# Nanobody mutations against a Paenibacillus DUF3024 protein

The target is a DUF3024 domain-containing protein from Paenibacillus.

Target sequence: MDDFTKKRIQKIMNNYTENALPEHIKSQIKVGYKIRGNNVTLFQERQAFRSDQWVQLPIAQFRLAENVWKVYWQDSKNKWHFVDDIEPSENFEAQLEIVNNGHNGVFMLY

Starting nanobody, numbered sequentially along the chain: QVQLVESGGGLVQAGGSLRLSCTASGRSISDFVMAWFRQAPGKERDRVSAINTFGSKTWYHDSVKGRFTISRDNAKNTVYLQMNSLKPEDTAVYYCAAADPRRSNSMDDIDYWGQGTQVTVSS

Predicted complex (target, then binder):
Amino acid sequence: MDDFTKKRIQKIMNNYTENALPEHIKSQIKVGYKIRGNNVTLFQERQAFRSDQWVQLPIAQFRLAENVWKVYWQDSKNKWHFVDDIEPSENFEAQLEIVNNGHNGVFMLY
Amino acid sequence: QVQLVESGGGLVQAGGSLRLSCTASGRSISDFVMAWFRQAPGKERDRVSAINTFGSKTWYHDSVKGRFTISRDNAKNTVYLQMNSLKPEDTAVYYCAAADPRRSNSMDDIDYWGQGTQVTVSS
């Protein structure tokens, strides 16, 4: 993606991930993002079961193609799937809000 | 192994209220995203509501939004569904469900199901 789009996405995602969780929960769960090429990946970090080690778990991925954002989810086998009942959109914030609201229970992990 | 046991179902008149409870044994529900599903006669099981592990995010099917409230009490190992302004179309068997977020990021991967409790709403 171009530098203007990348910088805009970074501002949106910094604000989202900093405010996604109540302050008292942030010691237990972290929310972050990565940008790689045209892909924006939203992820959580949680402590592993009965461990002090943190594990990173993808929540959703936003893929930019032909000026529209497609939303993907990752299954338990680490395979990404297009969410076919979320229409591709030029509006990244709209796609992020759909994920934030859980979208029929698909994105409830954080 | 986790066992989920629902209670609080029954017969109620339209406009009435019920509170469903789901108590877990075996593991703490603090490990799980918790959800309610329902299945009406002749229909597929459908998602009703969900709540994340620490209760900061909830989701509701549009048909119940504003009428139903999901909540959790991790100290009692229990999740609730408060159902207000009940309609005959809410008649169904209601199922409690648990999903481990460390295994999947989707409610399509349910790890444990309850046996269900009947809710019948008369007109």
């Amino acid at each position: 993606m171009d530098d203007f789009t990348k910088k805009r996405i970074q501002k949106i995602m910094n604000n989202y991930t900093e405010n996604a969780l109540p302050e008292h929960i942030k010691s237990q769960i972290k929310v972050g993002y990565k940008i790689r090429g045209n892909n924006v990946t939203l992820f959580q970090e949680r402590q592993a079961f009965r461990s002090d080690q943190w594990v990173q778990l993808p929540i959703a991925q936003f893929r930019l193609a032909e000026n529209v954002w497609k939303v993907y989810w990752q299954d338990s086998k680490n395979k990404w799937h297009f969410v076919d009942d979320i229409e591709p959109s030029e509006n990244f914030e709209a796609q992020l809000e759909i994920v934030n609201n859980g979208h029929n229970g698909v994105f409830m992990l954080y | 192994q986790v066992q989920l046991v629902e209670s609080g179902g029954g017969l109620v008149q339209a406009g009435g209220s019920l509170r469903l409870s789901c108590t877990a044994s075996g593991r703490s529900i603090s490990d799980f995203v918790m959800a309610w599903f329902r299945q009406a006669p002749g229909k597929e099981r459908d998602r009703v509501s969900a709540i994340n592990t620490f209760g900061s995010k909830t989701w509701y099917h549009d048909s119940v939004k504003g009428r139903f409230t999901i909540s959790r009490d991790n100290a009692k190992n229990t999740v609730y569904l408060q159902m207000n302004s009940l309609k005959p179309e809410d008649t169904a068997v209601y199922y409690c469900a648990a999903a481990d977020p460390r295994r999947s990021n989707s409610m399509d991967d349910i790890d444990y199901w309850g046996q269900g409790t009947q809710v019948t709403v008369s007109s």

All structures and binding effects here are computed predictions that experiments would need to confirm.

## The surface around target Met108

Candidate 1 changes the nanobody's methionine 107 to leucine. This CDR3 methionine rests against target Gly105 and Met108 and shares a backbone hydrogen bond with the glycine. Predicted binding is about the same, so the starting design remains the current lead. The variant cannot be placed reliably on the target, which leaves the leucine's contacts unknown.

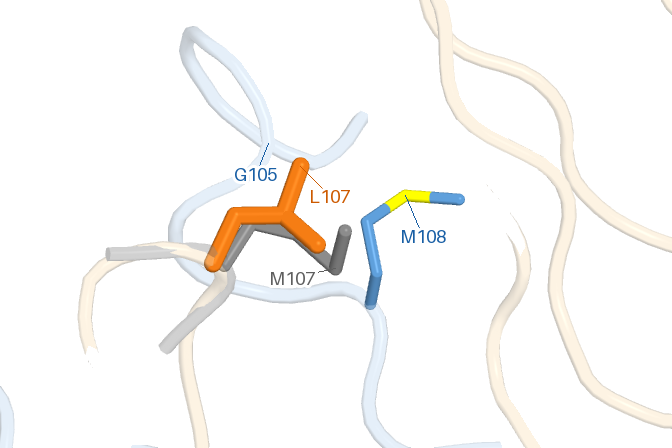
Methionine 107 to leucine beside target Gly105 and Met108, with the old side chain gray, the new one orange and target residues blue. Throughout, dashed lines are the polar contacts of just the one model drawn; a bond that most other predictions lack is treated as absent in the text.

Candidate 2 combines valine 33 to isoleucine, lysine 57 to arginine and asparagine 105 to arginine. On the target, the valine touches Met108, the lysine contacts Met108, Tyr110 and the Asn100 backbone, and the asparagine contacts Leu109 and Ile59, hydrogen bonding to the latter's backbone. The result is a poorer predicted binder with no dependable pose. Arginine may suit the greasy surroundings of position 105 badly, but the mutations cannot be separated.

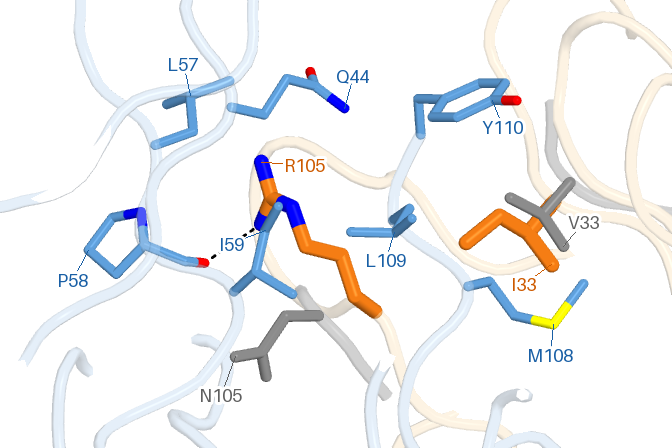
Asparagine 105 to arginine and valine 33 to isoleucine, with target Leu57, Ile59, Met108 and Leu109.

Candidate 3 takes asparagine 52 to tryptophan in CDR2. The asparagine lies against target Tyr110 and hydrogen bonds to its backbone. This is a poorer predicted binder, and its position on the target is uncertain. A large ring plausibly cannot fit where the small amide makes its bond.

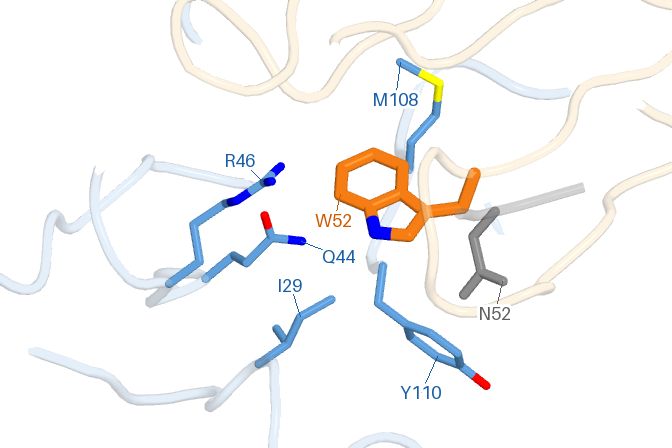
Asparagine 52 to tryptophan near target Arg46, Met108 and Tyr110.

Candidate 4 carries aspartate 31 to threonine, alanine 50 to tyrosine and phenylalanine 54 to tyrosine. The aspartate grazes target Phe49, the alanine meets Met108, and the phenylalanine sits among Leu21, Ile25, Ile29 and Tyr110. A poorer predicted binder results, with no trustworthy pose. Crowding at position 50 or a hydroxyl in the hydrophobic patch could be responsible.

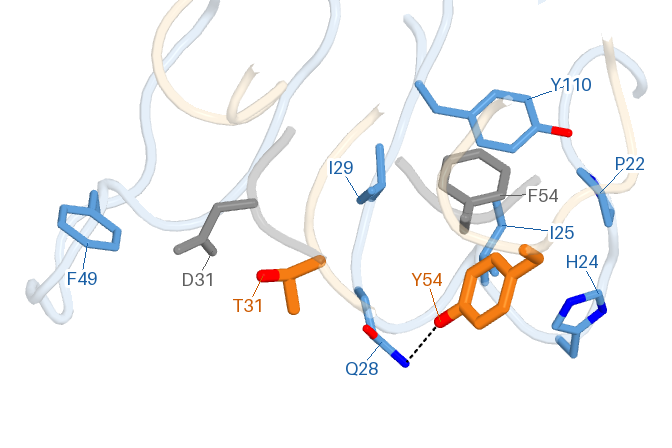
Phenylalanine 54 to tyrosine and aspartate 31 to threonine, with target Ile25, Ile29, Phe49 and Tyr110.

Candidate 5 joins valine 33 to aspartate, phenylalanine 54 to tyrosine and aspartate 109 to leucine. The valine covers target Met108, the phenylalanine occupies the Ile25 and Ile29 patch, and the aspartate only brushes Ser76. It too is a poorer predicted binder without a settled pose. Placing a charge against Met108 is one possible cost.

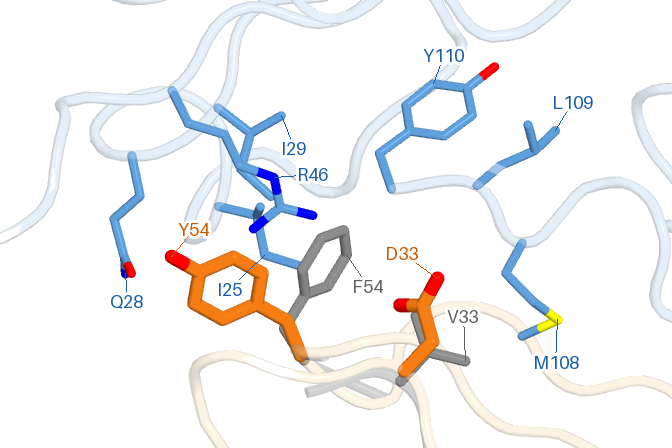
Phenylalanine 54 to tyrosine and valine 33 to aspartate, with target Ile25, Ile29 and Met108.

## The target's Pro22 loop and Trp73 strand

Candidate 6 changes serine 56 to phenylalanine, at a CDR2 site that touches only target Pro22. It is a better predicted binder and becomes the current lead. The ring spans target Leu21, Pro22 and Ile25, probably burying nonpolar surface that serine is too small to cover. Elsewhere, nanobody Arg102 gains packing with target Arg46 and Phe49, while nanobody Asn105 loses its bond to Ile59.

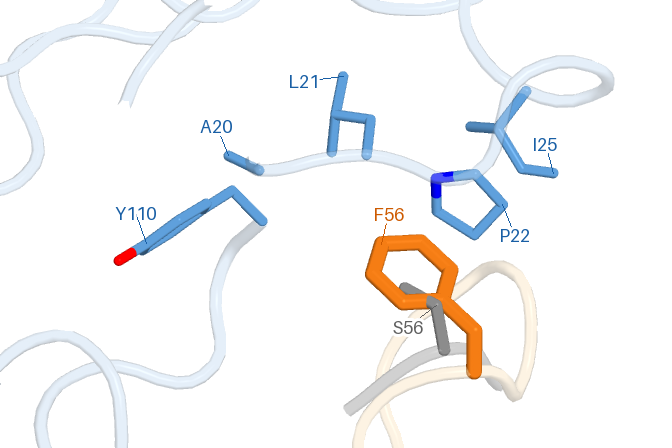
Serine 56 to phenylalanine beside target Leu21, Pro22 and Ile25.

Candidate 7 introduces alanine 50 to proline, threonine 58 to aspartate and arginine 103 to lysine. The alanine abuts target Met108, which the threonine just reaches, and the arginine skims Ser76. This candidate is a far poorer predicted binder and has no reliable pose. Proline, lacking a backbone NH, may disturb the strand leading into CDR2, though it is not tested alone.

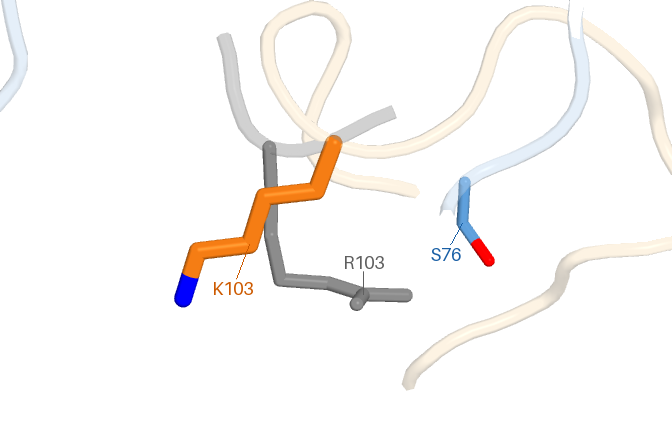
Arginine 103 to lysine near target Ser76, with the variant laid onto the earlier design's pose.

Candidate 8 changes phenylalanine 56 to valine, replacing the ring that covers target Leu21, Pro22 and Ile25. The variant is a poorer predicted binder. Valine retains only Pro22, and nanobody Arg102 loses target Phe49. Hydrophobic character seems insufficient here without reach.

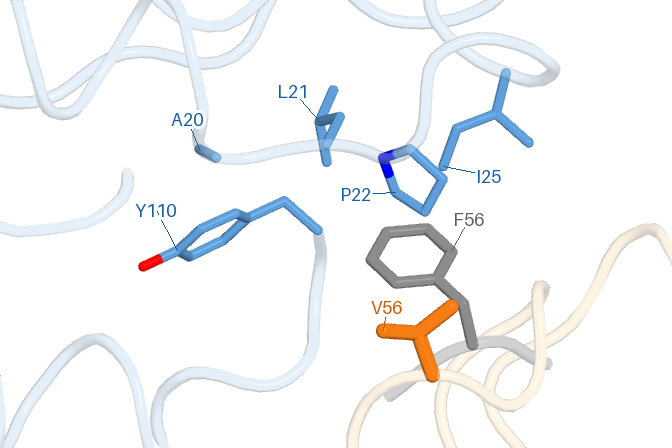
Phenylalanine 56 to valine beside target Leu21, Pro22 and Ile25.

Candidate 9 converts aspartate 108 to leucine, where the CDR3 carboxylate lies against target Trp73. A better predicted binder emerges and takes over as the current lead. Leucine contacts both Trp73 and Val106 of the target, and neighboring nanobody Ser106 gains packing and a hydrogen bond to the Val106 backbone, although nanobody Pro101 and Arg102 shed some packing. The likely benefit is that a nonpolar side chain buries against this surface without the cost of stripping water from a charge.

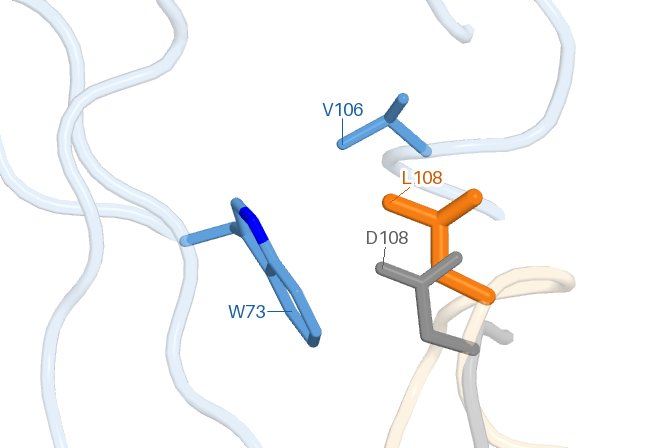
Aspartate 108 to leucine beside target Trp73 and Val106.

Candidate 10 makes the mutations phenylalanine 54 to arginine, phenylalanine 56 to aspartate and aspartate 109 to phenylalanine. In the current lead, the first ring meets target Ile25, Gln28 and Ile29, the second meets Pro22, Ile25 and Tyr110, and the aspartate hydrogen bonds to Ser76. The combination is a far poorer predicted binder, with no credible placement. It puts charges on a hydrophobic patch and removes a polar partner of Ser76, and either could contribute.

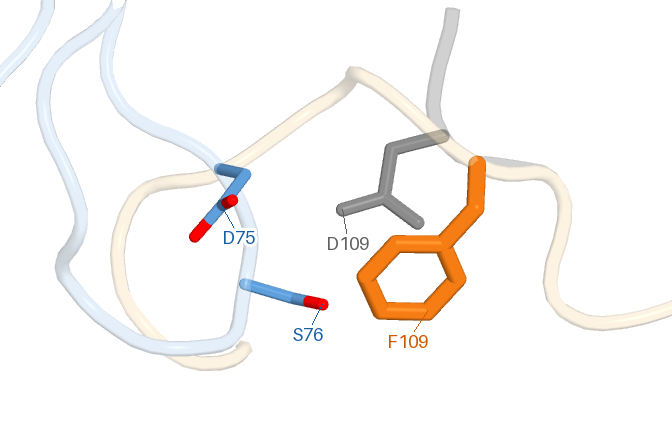
Aspartate 109 to phenylalanine near target Asp75 and Ser76, with the variant laid onto the earlier design's pose.

Candidate 11 brings together valine 33 to isoleucine, methionine 107 to leucine and aspartate 109 to serine. The valine and methionine both touch target Met108, the methionine also bonds through its backbone to Gly105, and the aspartate engages the side chain and backbone of Ser76. This better predicted binder is the new current lead. Isoleucine and leucine preserve the old contacts, serine keeps a bond to Ser76 while adding Trp73, and nanobody Ser104 now touches Ser76. Removing a negative charge near target Asp75 may help, but no single mutation can be credited.

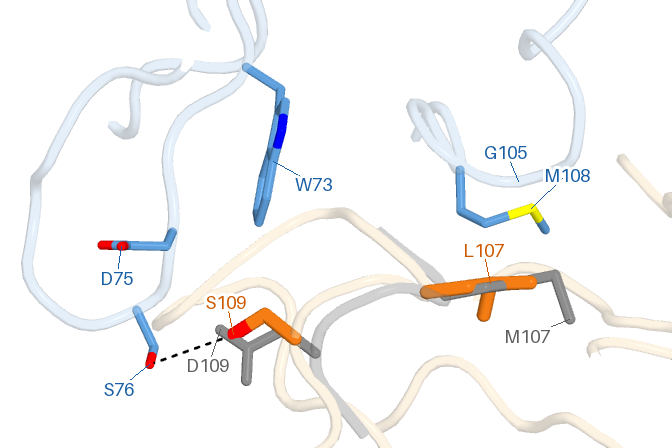
Methionine 107 to leucine and aspartate 109 to serine, with target Trp73, Asp75, Ser76, Gly105 and Met108.

Candidate 12 changes phenylalanine 56 to methionine, where the ring contacts target Pro22, Ile25 and Tyr110. It is neither a better nor a poorer predicted binder, and the phenylalanine stays. Methionine, like valine, touches only Pro22, but here nanobody Thr53 gains hydrogen bonds to target Arg46 and the Tyr110 backbone. These may offset the lost packing, so the contacts of position 56 alone do not explain the outcome.

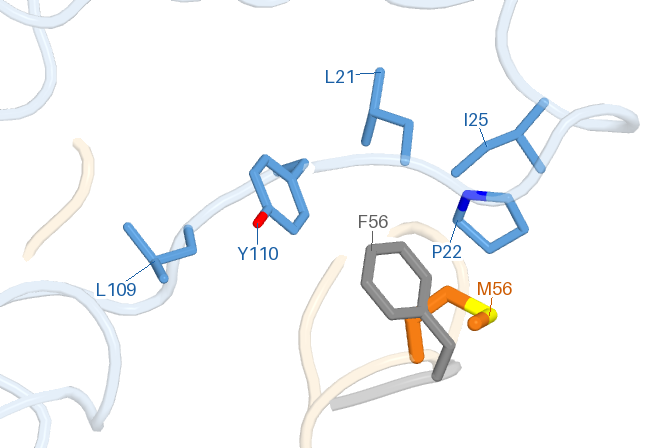
Phenylalanine 56 to methionine near target Pro22, Ile25 and Tyr110.

## The target face around Arg46 and Leu57

Candidate 13 mutates asparagine 105 to methionine. The asparagine's backbone pairs with that of target Met108. The mutant is a poorer predicted binder. Methionine keeps that bond and reaches target Gln44, Leu57, Ile59 and Leu109, but nanobody Asn52 and Arg102 lose hydrogen bonds to the Leu109 and Gln47 backbones, and nanobody Pro101 leaves Arg46. In this background, the losses appear to outweigh the local gain.

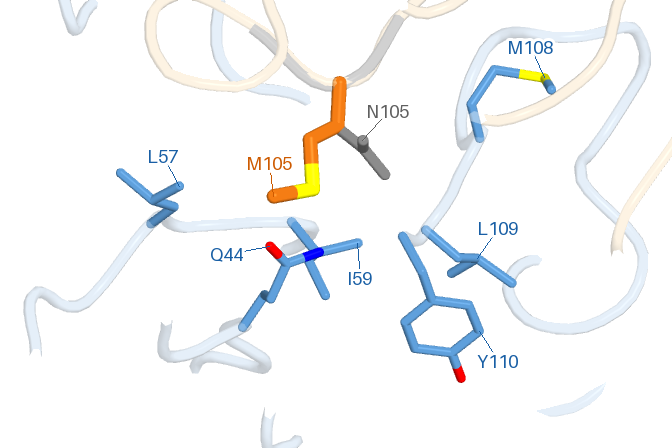
Asparagine 105 to methionine among target Gln44, Leu57, Ile59, Met108 and Leu109.

Candidate 14 groups threonine 53 to serine, phenylalanine 54 to tyrosine and serine 104 to aspartate. The threonine lightly touches target Arg46 and Tyr110, the phenylalanine contacts Ile25, Gln28, Ile29 and Arg46, and the serine meets Ser76 and bonds to the Gln74 backbone. Together they give a poorer predicted binder. The new serine makes no lasting contact, tyrosine keeps only Gln28 and Ile29, and aspartate bonds to the Ser76 backbone instead. With other contacts both gained and lost, thinner packing at position 54 is only one possible cause.

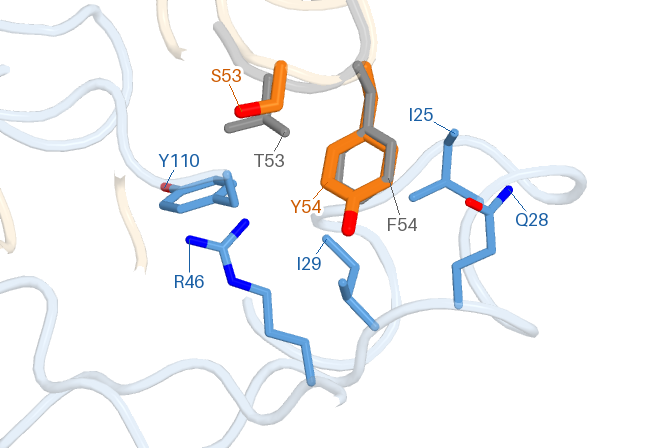
Phenylalanine 54 to tyrosine and threonine 53 to serine, with target Ile25, Gln28, Ile29 and Arg46.

Candidate 15 changes arginine 102 to tyrosine. The arginine touches target Leu57 and bonds to the Gln47 backbone, with its positive charge close to target Arg46. The candidate is a better predicted binder and becomes the current lead. Tyrosine keeps the bond and lies against Arg46, Val55 and Leu57, probably replacing charge repulsion with useful packing in this arrangement.

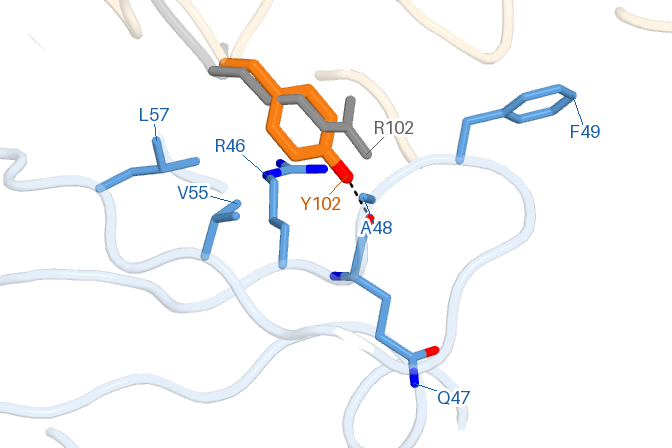
Arginine 102 to tyrosine beside target Arg46, Gln47, Val55 and Leu57.

Candidate 16 combines alanine 99 to leucine, tyrosine 102 to arginine and asparagine 105 to methionine. The alanine has no persistent target contact, the tyrosine engages Arg46, Gln47, Val55 and Leu57, and the asparagine bonds to Gln44 and the Met108 backbone. The outcome is a better predicted binder, and all three mutations are kept.

Leu99 also stays clear of the target, and the restored arginine only skims Phe49, Val55 and Leu57. Methionine keeps the backbone bond and nestles among target Leu57, Ile59, Met108, Leu109 and Tyr110. In CDR2, Asn52 shifts its bond from target Leu109 to Tyr110, Phe56 gains His24, and Lys57 trades bonds with Asn100 for packing on Tyr110. The sequence differs from candidate 13 only by Leu99, suggesting that this residue helps indirectly, perhaps by shaping CDR3 to accommodate the methionine.

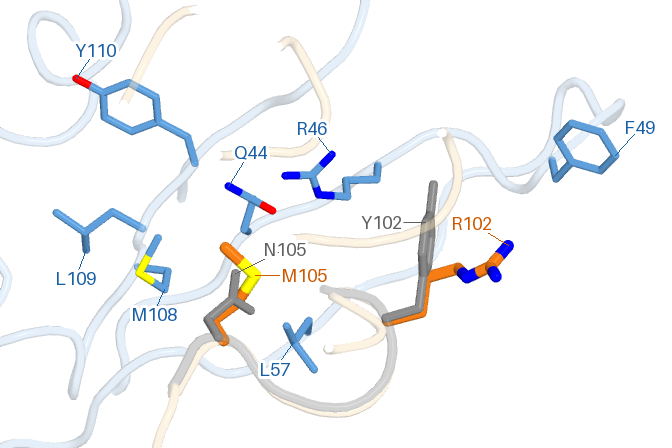
Asparagine 105 to methionine and tyrosine 102 to arginine, with target Arg46, Phe49, Leu57, Met108, Leu109 and Tyr110.

## What the predictions favor

Candidate 16 is the best design, a far better predicted binder than the start, with a confidently modelled interface. It carries Ile33, Phe56, Leu99, Met105, Leu107, Leu108 and Ser109.

Final sequence: QVQLVESGGGLVQAGGSLRLSCTASGRSISDFIMAWFRQAPGKERDRVSAINTFGFKTWYHDSVKGRFTISRDNAKNTVYLQMNSLKPEDTAVYYCAALDPRRSMSLLSIDYWGQGTQVTVSS

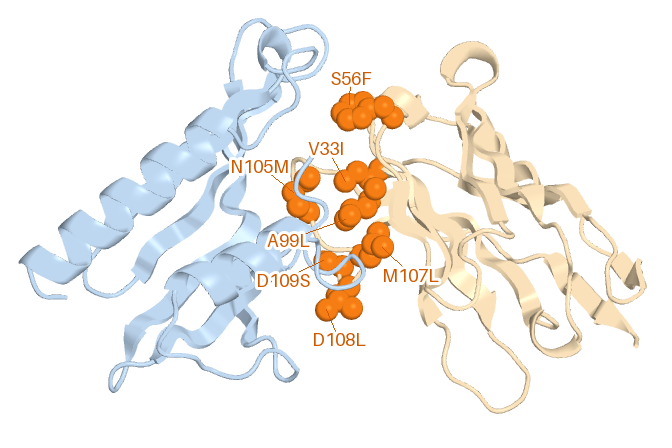
The final complex, with the target pale blue, the nanobody pale orange and side chains that differ from the start as orange spheres.

The predictions favor nonpolar cover on the target's hydrophobic patches. Nanobody Phe54 and Phe56 serve the surface formed by Pro22, Ile25 and Ile29, with methionine tolerated at 56. Nanobody Leu108 suits target Trp73 and Val106, while Ile33, Ala50 and Leu107 surround target Met108. Methionine at 105 fills the site by target Leu57 and Ile59, but is favored only alongside Leu99. Tyrosine at 102 helps with Ala99 and Asn105 and is untested with the final pair.

Polar contacts complete the interface. The nanobody backbone at 105 and 107 pairs with target Met108 and Gly105, framework Arg47 bonds to target Asn104, and Asn52 bonds to Tyr110. Small serines at 104, 106 and 109 engage target Gln74, Val106 and Ser76.

The clearest things to avoid are tryptophan at 52, a short side chain at 56 and aspartate at 108. Charges at 33, 54 or 56, tyrosine at 54, and tyrosine or proline at 50 appear only in poorer predicted binders, but always with other mutations, so those warnings are less certain.